The target is a nuclear transport factor 2 family protein from Glutamicibacter.

Target sequence: MQVDIPGNCGNAPRHQIIIGIIEALHAKDLQALHERCAEDVRWEIAGSGKITGFEAIAQWAKSGTPTDSLKFSSVLTHGKEGSVDGICTDDSGASTHFSHVFQFASAGKNAKLKAVRSYFIPAAS

Starting minibinder sequence: MTRIERAIQHIEETEEDLAAVLASKTMSEENKAFFIRYYLNQLPITSRALVAQIRRYLASGGGDDDQ

A model of the two together, with the target as the first chain:
Amino acid sequence: MQVDIPGNCGNAPRHQIIIGIIEALHAKDLQALHERCAEDVRWEIAGSGKITGFEAIAQWAKSGTPTDSLKFSSVLTHGKEGSVDGICTDDSGASTHFSHVFQFASAGKNAKLKAVRSYFIPAAS
Amino acid sequence: MTRIERAIQHIEETEEDLAAVLASKTMSEENKAFFIRYYLNQLPITSRALVAQIRRYLASGGGDDDQ
Repeated sequence: MQVDIPGNCGNAPRHQIIIGIIEALHAKDLQALHERCAEDVRWEIAGSGKITGFEAIAQWAKSGTPTDSLKFSSVLTHGKEGSVDGICTDDSGASTHFSHVFQFASAGKNAKLKAVRSYFIPAAS
Repeated sequence: MTRIERAIQHIEETEEDLAAVLASKTMSEENKAFFIRYYLNQLPITSRALVAQIRRYLASGGGDDDQ
């Protein structure tokens, strides 16, 4: 999986954390995801529904098509929240625009992820 | 693993995962509803992918690789 991060992103610890969460999701690195998630973490996929608990998130992560490339455009953090957006391409060549909004248990860099809201928009083929 | 074999495996995994969700006695109703919809939406996509690989194989005159 090829990953592209804008040159000025990722210097702050929380920037690296939310990038790492999305990298782990696409790489199906369940250990890395588990380390960041609260036990009762919630993940909402806008227009699709919501899953709760790490076991459900792990199942969702495993079920996705393999990602060939992951390109971040913006990485933002403020307090307990953060967001990323970009585009990913799967192994069939299909591209998807994404945006994720993160909520952590606290502002500390070791805080667990409590919730994510994700937006996925297929690129025109 | 050939492209056709990978496409078949993906369909089989999706069907197995859907069956497991339907049979689950421990999964919450909210999680179950999400995964039922998720896997049902995946099946037509994976079926089209398999058909495309078969058509590619037949167009190349057959074999283990797409030629």

All structures and effects on binding described here come from computer predictions, and none has been measured.

## Trial 1: Leu43Ile

Leu43, in the binder's second helix, has no lasting contact with the target. Predicted affinity for the Leu43Ile variant stays about the same. Isoleucine also stays clear of the target, so exchanging one aliphatic side chain for another probably leaves the interface undisturbed. The starting design remains the parent sequence, on which the next trial builds.

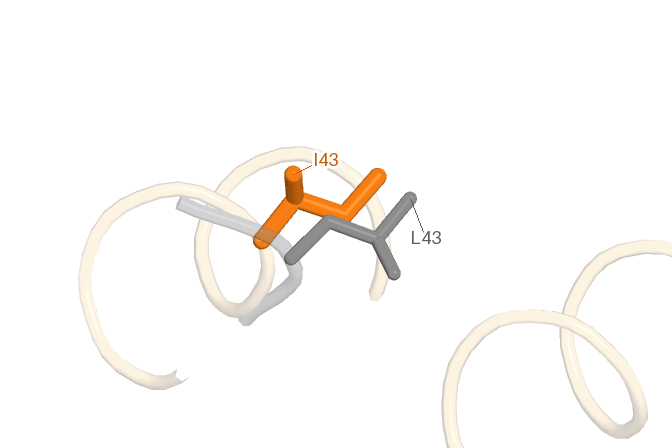
Leu43Ile has no target residue close enough to draw; in the close-ups, the old side chain is gray, the new one orange and target residues blue. In every panel, a dashed line is a polar contact in that particular model; a bond that most other predictions lack is treated as absent in the text.

## Trial 2: Ala7Ile/Glu12Arg/Asp17Asn/Arg37Gln

In the binder's first helix, Ala7 and Glu12 make no regular target contact, while Asp17 grazes target Ser63. Arg37, in the second helix, brushes target Ser48. Here the four substitutions raise predicted binding.

Ile7 and Arg12 remain off the target, Asn17 still grazes Ser63, and Gln37 loses the faint contact with Ser48. These contacts do not explain the gain, and no single substitution can be credited. All four enter the parent sequence.

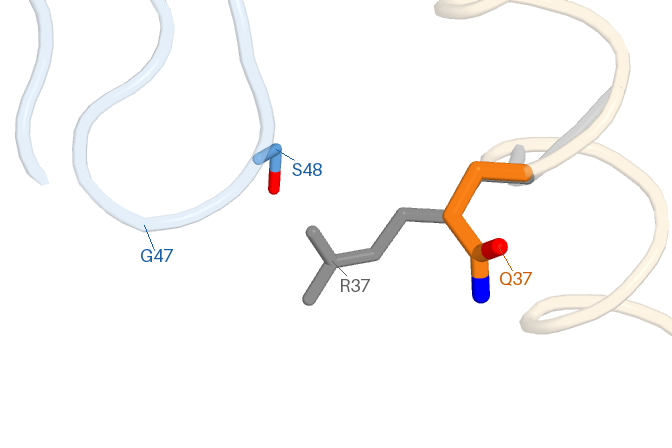
Arg37Gln is shown with target Gly47 and Ser48.

## Trial 3: Arg6Gln/Phe34Leu

Arg6, in the first helix, forms a salt bridge with Asp91 in a target loop. Phe34, in the second, lies against target Trp60 and the strand residues Ile45, Ser48, Gly49 and Ile51. Binding after Arg6Gln/Phe34Leu is predicted to be far weaker.

The variant cannot be placed reliably on the target, so its contacts are unknown. Glutamine lacks the charge for a salt bridge, and leucine lacks the broad, flat face of phenylalanine. Either loss could be responsible, and neither substitution is kept.

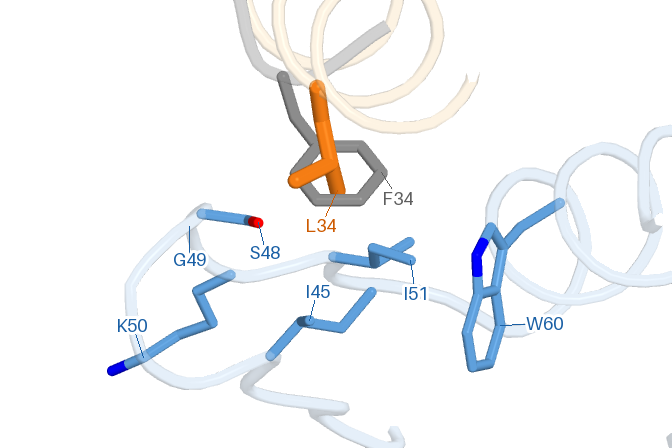
Phe34Leu is shown with target Ile45, Ser48, Gly49, Lys50, Ile51 and Trp60.

## Trial 4: Phe35Tyr

The binder's Phe35, in the second helix, nestles between target Ile51 and the helical residues Ala56, Gln59 and Trp60. With Phe35Tyr, modelled binding suffers badly.

Again the prediction gives no dependable arrangement of the two chains. The only addition is a hydroxyl, which suggests that this largely nonpolar site has too little room for it or no suitable hydrogen-bond partner. Phe35 stays.

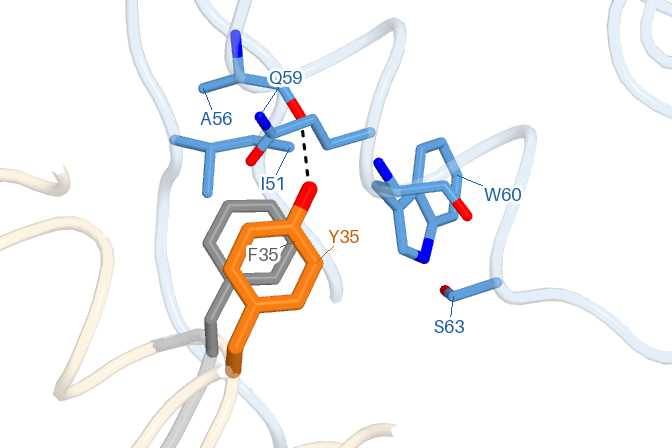
Phe35Tyr is shown with target Ile51, Ala56, Gln59, Trp60 and Ser63.

## Trial 5: Val21Arg/Phe35Met

Val21, in the first helix, just reaches target Gln59, while Phe35 contacts target Ile51, Ala56, Gln59 and Trp60. Predicted affinity for the Val21Arg/Phe35Met variant goes down sharply.

Arg21 still only skims Gln59, and Met35 retains Trp60 alone. The binder's Asn31, Phe34 and Gln37 pick up contacts with target Ala56, Lys50 and Ser48, respectively. However, binder Tyr38 leaves target Ser63, and hydrogen bonds from binder Arg3 to the target Asp91 backbone and from binder Tyr39 to target Gln59 disappear. Together with the tyrosine result, this suggests a site fitted closely to a plain phenyl ring, though Arg21 may share the blame. The parent sequence is unchanged.

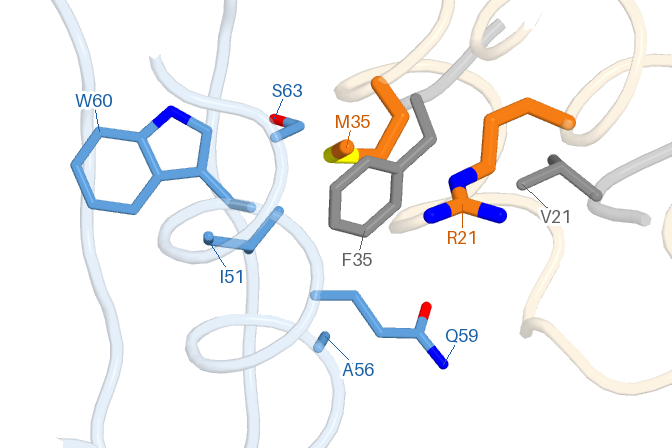
Phe35Met and Val21Arg are shown with target Ile51, Ala56, Gln59, Trp60 and Ser63.

## Trial 6: Ala49His

Ala49 lies further along the binder's second helix and makes no consistent contact with the target. Here Ala49His raises computed binding.

His49 hydrogen-bonds to both the side chain and backbone of target Ser92 and rests against target Ala94. In the first helix, Arg6 and Ile7 gain contact with Ser92, and Arg3 moves its hydrogen bond from the backbone of target Asp91 to that of Ser92. Binder Asn31 gives up its packing with target Ile51 and its bond to the target Thr52 backbone. Histidine probably helps because it reaches polar groups that alanine can neither reach nor bond with, tying the second helix to this loop. His49 joins the parent sequence.

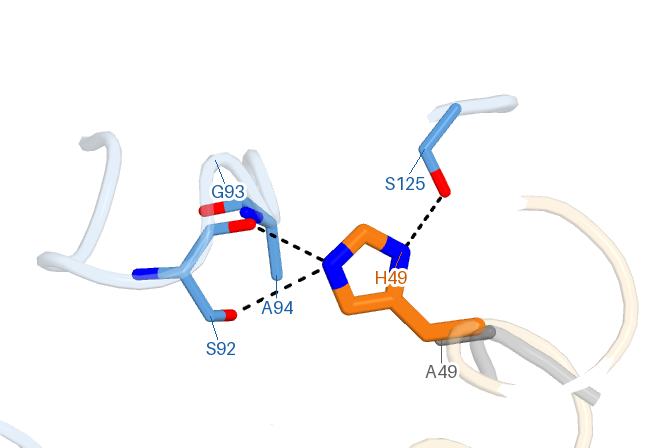
Ala49His is shown with target Ser92, Gly93, Ala94 and Ser125, with the old binder laid onto the new pose.

## Trial 7: Glu13Gln/Gly63Lys

Neither Glu13, in the binder's first helix, nor Gly63, in its tail, has a persistent target contact. Binding after Glu13Gln/Gly63Lys is predicted to be stronger.

Both new residues also stay off the target, so direct contacts offer no explanation. The pair makes the binder's charge more positive, but whether that matters is untested. Both substitutions are carried forward.

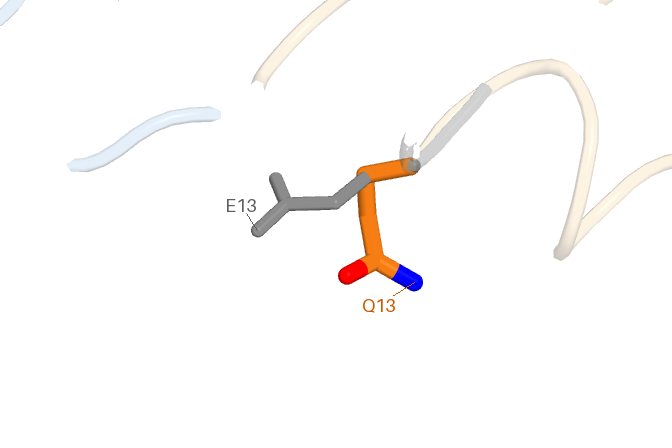
Glu13Gln is shown with no target residue near enough to draw.

## Trial 8: Ile7Thr/Tyr38Ile

Ile7, in the first helix, now lightly touches target Ser92. Tyr38, in the second, leans on target Ser48 and Trp60. With Ile7Thr/Tyr38Ile, expected binding is essentially unaffected.

Thr7 keeps the light contact. Ile38 retains Ser48 and trades Trp60 for target Ile45. Elsewhere, binder Gln53 gains a hydrogen bond to the Ser92 backbone, and Phe34 loses Ser48. One hydrophobic contact seems able to replace another at position 38, although the two substitutions could be offsetting each other. Neither is adopted.

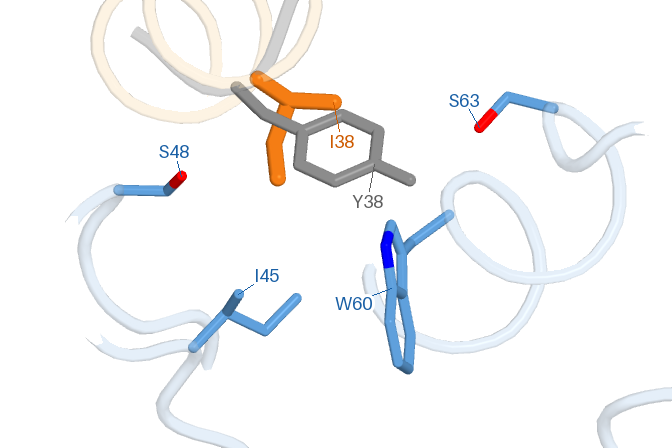
Tyr38Ile is shown with target Ile45, Ser48, Trp60 and Ser63.

## Trial 9: His10Ser

His10, in the first helix, bridges two target loops, resting against Thr65 and hydrogen-bonding to Asp91. Predicted affinity for the His10Ser variant goes down steeply.

Ser10 has only a faint contact with Thr65 and no bond to Asp91. Serine can form hydrogen bonds, but it is probably too short to span this gap, whereas histidine supplies both reach and a ring for packing. His10 is retained.

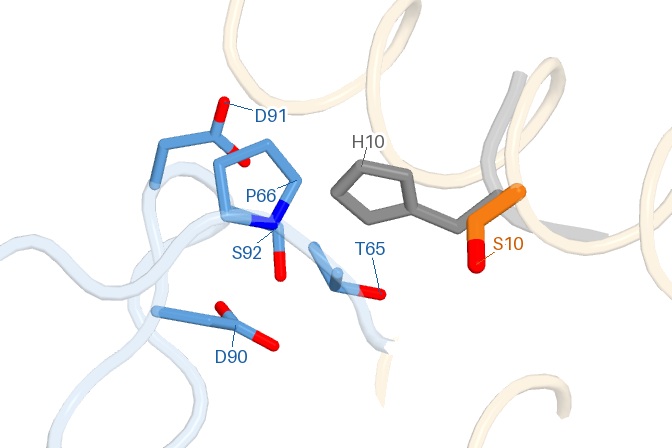
His10Ser is shown with target Thr65, Pro66, Asp90, Asp91 and Ser92.

## Trial 10: Ala52Glu

Ala52, in the second helix, brushes Ser125, the last residue of the target chain. Here Ala52Glu keeps predicted binding roughly steady.

Glu52 makes the same marginal contact. At this edge of the interface, a longer, charged side chain can probably point into solvent at little cost or benefit. The parent sequence keeps alanine.

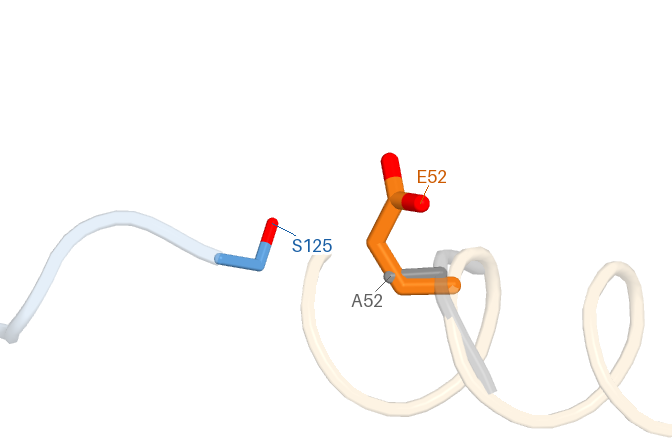
Ala52Glu is shown with target Ser125.

## Trial 11: Arg3Tyr/His10Phe/Phe34Tyr

Arg3, near the start of the first helix, lies against target Ser92, and His10 links target Thr65 and Asp91. Phe34 covers target Ile45, Ser48, Gly49, Lys50, Ile51 and Trp60. Binding after these three substitutions is modelled as weaker.

The binder shifts on the target. Tyr3 contacts Asp91 and Ser92, Phe10 meets target Gly64 and Thr65 without bonding to Asp91, and Tyr34 loses Lys50 and Trp60. Binder Asn31 regains its bond to the target Thr52 backbone, and Phe35 gains target Ile51 and Ala56, but Arg6 loses its packing with Asp91 and Ser92, and Gln37 leaves Ser48.

Both serine and phenylalanine at position 10 forfeit the Asp91 bond, which suggests that it matters, although the three effects cannot be separated here. The variant is set aside.

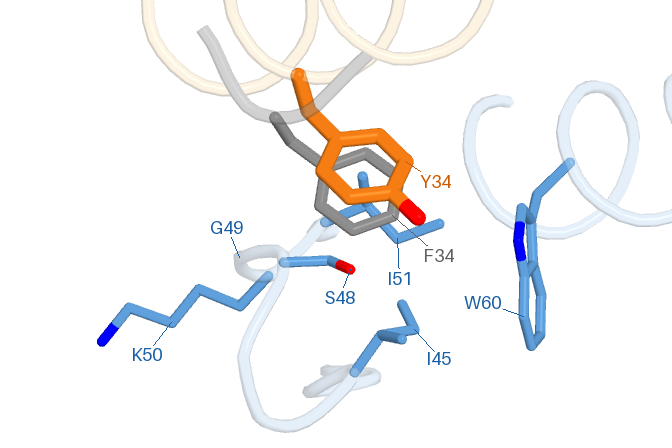
Phe34Tyr is shown with target Ile45, Ser48, Gly49, Lys50, Ile51 and Trp60.

## Trial 12: Tyr39Phe/Leu40Gln/Thr46Lys

All three positions are in the binder's second helix. Tyr39 rests against target Ser63, no longer making the hydrogen bonds it had in the starting design, while Leu40 and Thr46 have no regular target contact. With Tyr39Phe/Leu40Gln/Thr46Lys, predicted binding improves.

Phe39 keeps the Ser63 contact, Gln40 stays off the target, and Lys46 grazes target Thr65. His10 also gains contact with target Ser92. The ring at position 39 appears sufficient without its hydroxyl, but these small changes do not reveal which substitution brings the gain. All three pass into the parent sequence.

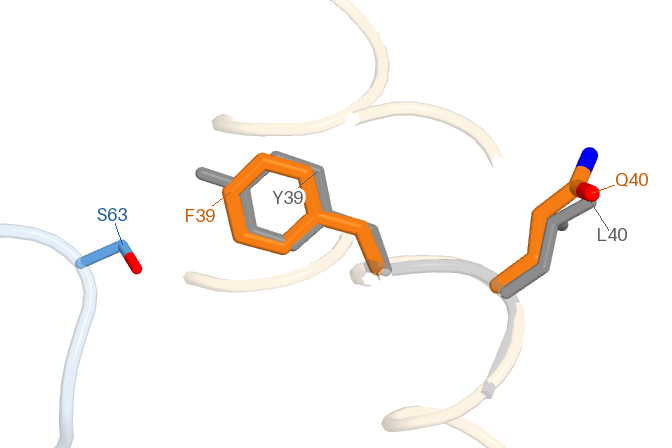
Tyr39Phe and Leu40Gln are shown with target Ser63.

## Trial 13: Glu16Ala

Glu16, in the first helix, makes no sustained contact with the target. Predicted affinity for the Glu16Ala variant stays about the same.

Ala16 makes none either, and both residues suit a helix. Removing a negative charge away from the interface therefore seems insufficient in itself to improve the prediction. Glu16 stays.

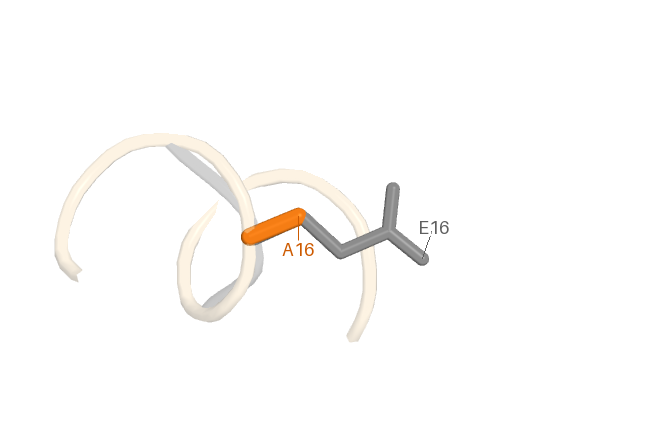
Glu16Ala is shown with no target residue within drawing range.

## Trial 14: Glu30Pro/Phe39Arg/Asn41Arg

Along the second helix, Glu30 skims target Lys50 and Phe39 lies against target Ser63. Asn41 hydrogen-bonds to target Ser48 and to the backbone of target Gly47. Here the three substitutions greatly lower computed binding.

Pro30 is out of contact, and Arg39 only brushes target Gln59 and Ser63. Arg41 lies against Gly47 and bonds to the target Ala46 backbone, while binder Gln37 takes over the bond to Gly47. The short amide of Asn41 may fit this turn better than a long, flexible arginine. Losing the ring at position 39 or distorting the helix with proline could also contribute. None is kept.

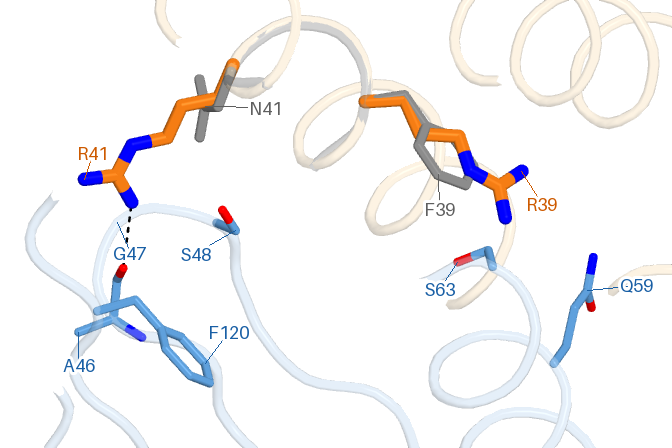
Asn41Arg and Phe39Arg are shown with target Ala46, Gly47, Ser48, Gln59, Ser63 and Phe120.

## Trial 15: Asn31Asp/Phe34Glu/Ala52Glu

In the second helix, Asn31 lightly touches target Lys50, Ile51, Thr52 and Ala56, and Ala52 brushes target Ser125. Phe34 spans target Ile45, Ser48 through Ile51, and Trp60. Binding after Asn31Asp/Phe34Glu/Ala52Glu is expected to be much weaker.

Asp31 and Glu52 are both out of contact. Glu34 keeps Gly49 and Lys50 and bonds to the Lys50 backbone, but loses the rest of the patch. Binder Gln37 gains a bond to the Ser48 backbone as Tyr38 leaves that residue. Ala52Glu alone made little difference earlier, pointing to the other two substitutions. A carboxylate is probably a poor replacement for a ring over this hydrophobic surface. The parent sequence stands.

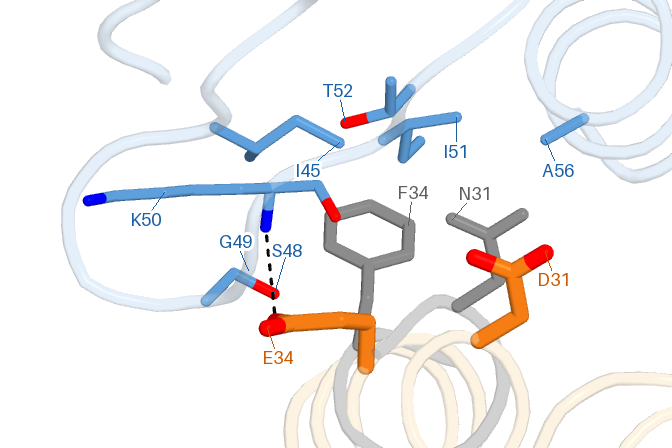
Phe34Glu and Asn31Asp are shown with target Ile45, Ser48, Gly49, Lys50, Ile51, Thr52 and Ala56.

## Trial 16: Phe34Asp/Tyr38Pro

Phe34 and Tyr38 sit one turn apart in the second helix. Both contact target Ser48 and Trp60, and Phe34 also covers target Ile45 and Gly49 through Ile51. With Phe34Asp/Tyr38Pro, modelled binding suffers severely.

Asp34 only grazes Gly49 and Lys50, and Pro38 contacts Ile45 alone. Binder Asn17 moves against target Ser63 and bonds to its backbone. Stripping both rings from Trp60 probably removes much of the hydrophobic packing, and proline may disrupt the helix in a way that isoleucine did not. Neither substitution is retained.

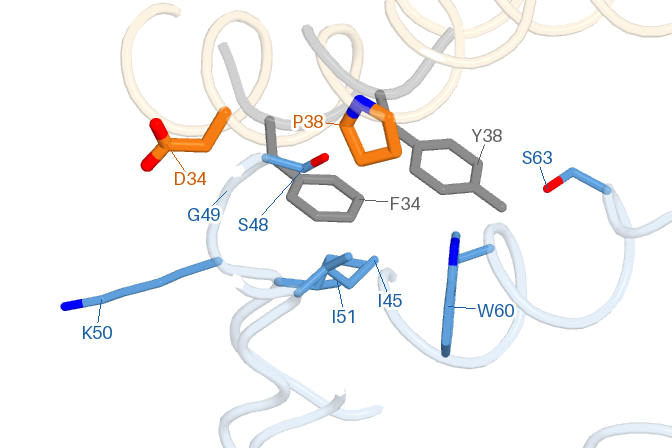
Phe34Asp and Tyr38Pro are shown with target Ile45, Ser48, Gly49, Lys50, Ile51, Trp60 and Ser63.

## Trial 17: Arg6Tyr/Asn17Ser/His49Phe

In the first helix, Arg6 lies along target Asp91 and Ser92 and bonds to the Asp91 backbone, while Asn17 brushes target Ser63. His49, in the second, bonds to Ser92 and to the backbone of target Ala94, against which it also rests. Predicted affinity for the Arg6Tyr/Asn17Ser/His49Phe variant goes down by a wide margin.

Tyr6 bonds to Asp91, but Ser17 and Phe49 lose touch with the target. Binder Arg3 leaves Ser92, and His10 loses target Thr65 and Asp91, while Tyr38 gains a bond to Ser63. Like alanine, phenylalanine cannot make the side-chain hydrogen bonds of His49, which may help explain why the hold on this loop unravels. The other substitutions may contribute too, and the variant is discarded.

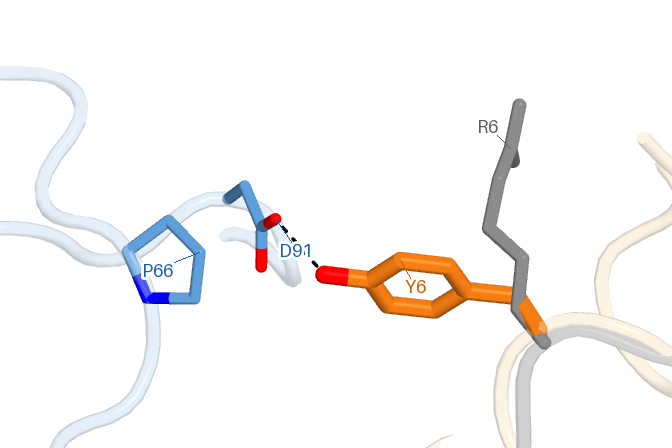
Arg6Tyr is shown with target Pro66 and Asp91, with the old binder laid onto the new pose.

## The final design

The best design is the parent sequence from trial 12, carrying Ala7Ile/Glu12Arg/Glu13Gln/Asp17Asn/Arg37Gln/Tyr39Phe/Leu40Gln/Thr46Lys/Ala49His/Gly63Lys. Its interface is modelled with confidence, and its predicted binding is far stronger than that of the starting design.

Final sequence: MTRIERIIQHIRQTEENLAAVLASKTMSEENKAFFIQYFQNQLPIKSRHLVAQIRRYLASGGKDDDQ

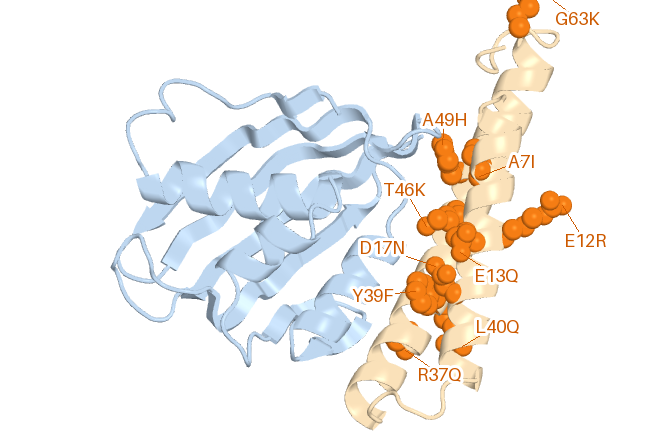
The whole final complex is shown with the target pale blue, the binder pale orange and side chains that differ from the start as orange spheres.

## What this target wants from a binder

The predictions favor hydrophobic cover for the patch around target Ile45, Ile51 and Trp60, supplied by binder Phe34, Phe35 and Tyr38. Position 35 appears to need phenylalanine, since even an added hydroxyl is costly. Every variant replacing Phe34 fares worse, although each carries other substitutions. Position 38 seems to tolerate isoleucine, and either phenylalanine or tyrosine at position 39 can rest against target Ser63.

Around the target's Asp91–Ser92 loop, the predictions favor hydrogen-bonding side chains with enough reach. His10 and His49 are each supported by a single-substitution trial, and Arg3 and Arg6 accompany them. Binder Asn41 bonds to target Gly47 and Ser48, with Gln37 also meeting Ser48. Binder Ile45 contacts target Pro122, and Arg56 bonds to the target Ser125 backbone, though neither position was varied.

The predictions argue against shortening His10 or altering Phe35. With less certainty, they also disfavor acids at position 34, arginine at 39 or 41, proline in the second helix, and nonpolar rings in place of the histidines. Single substitutions at positions 16, 43 and 52 make little predicted difference.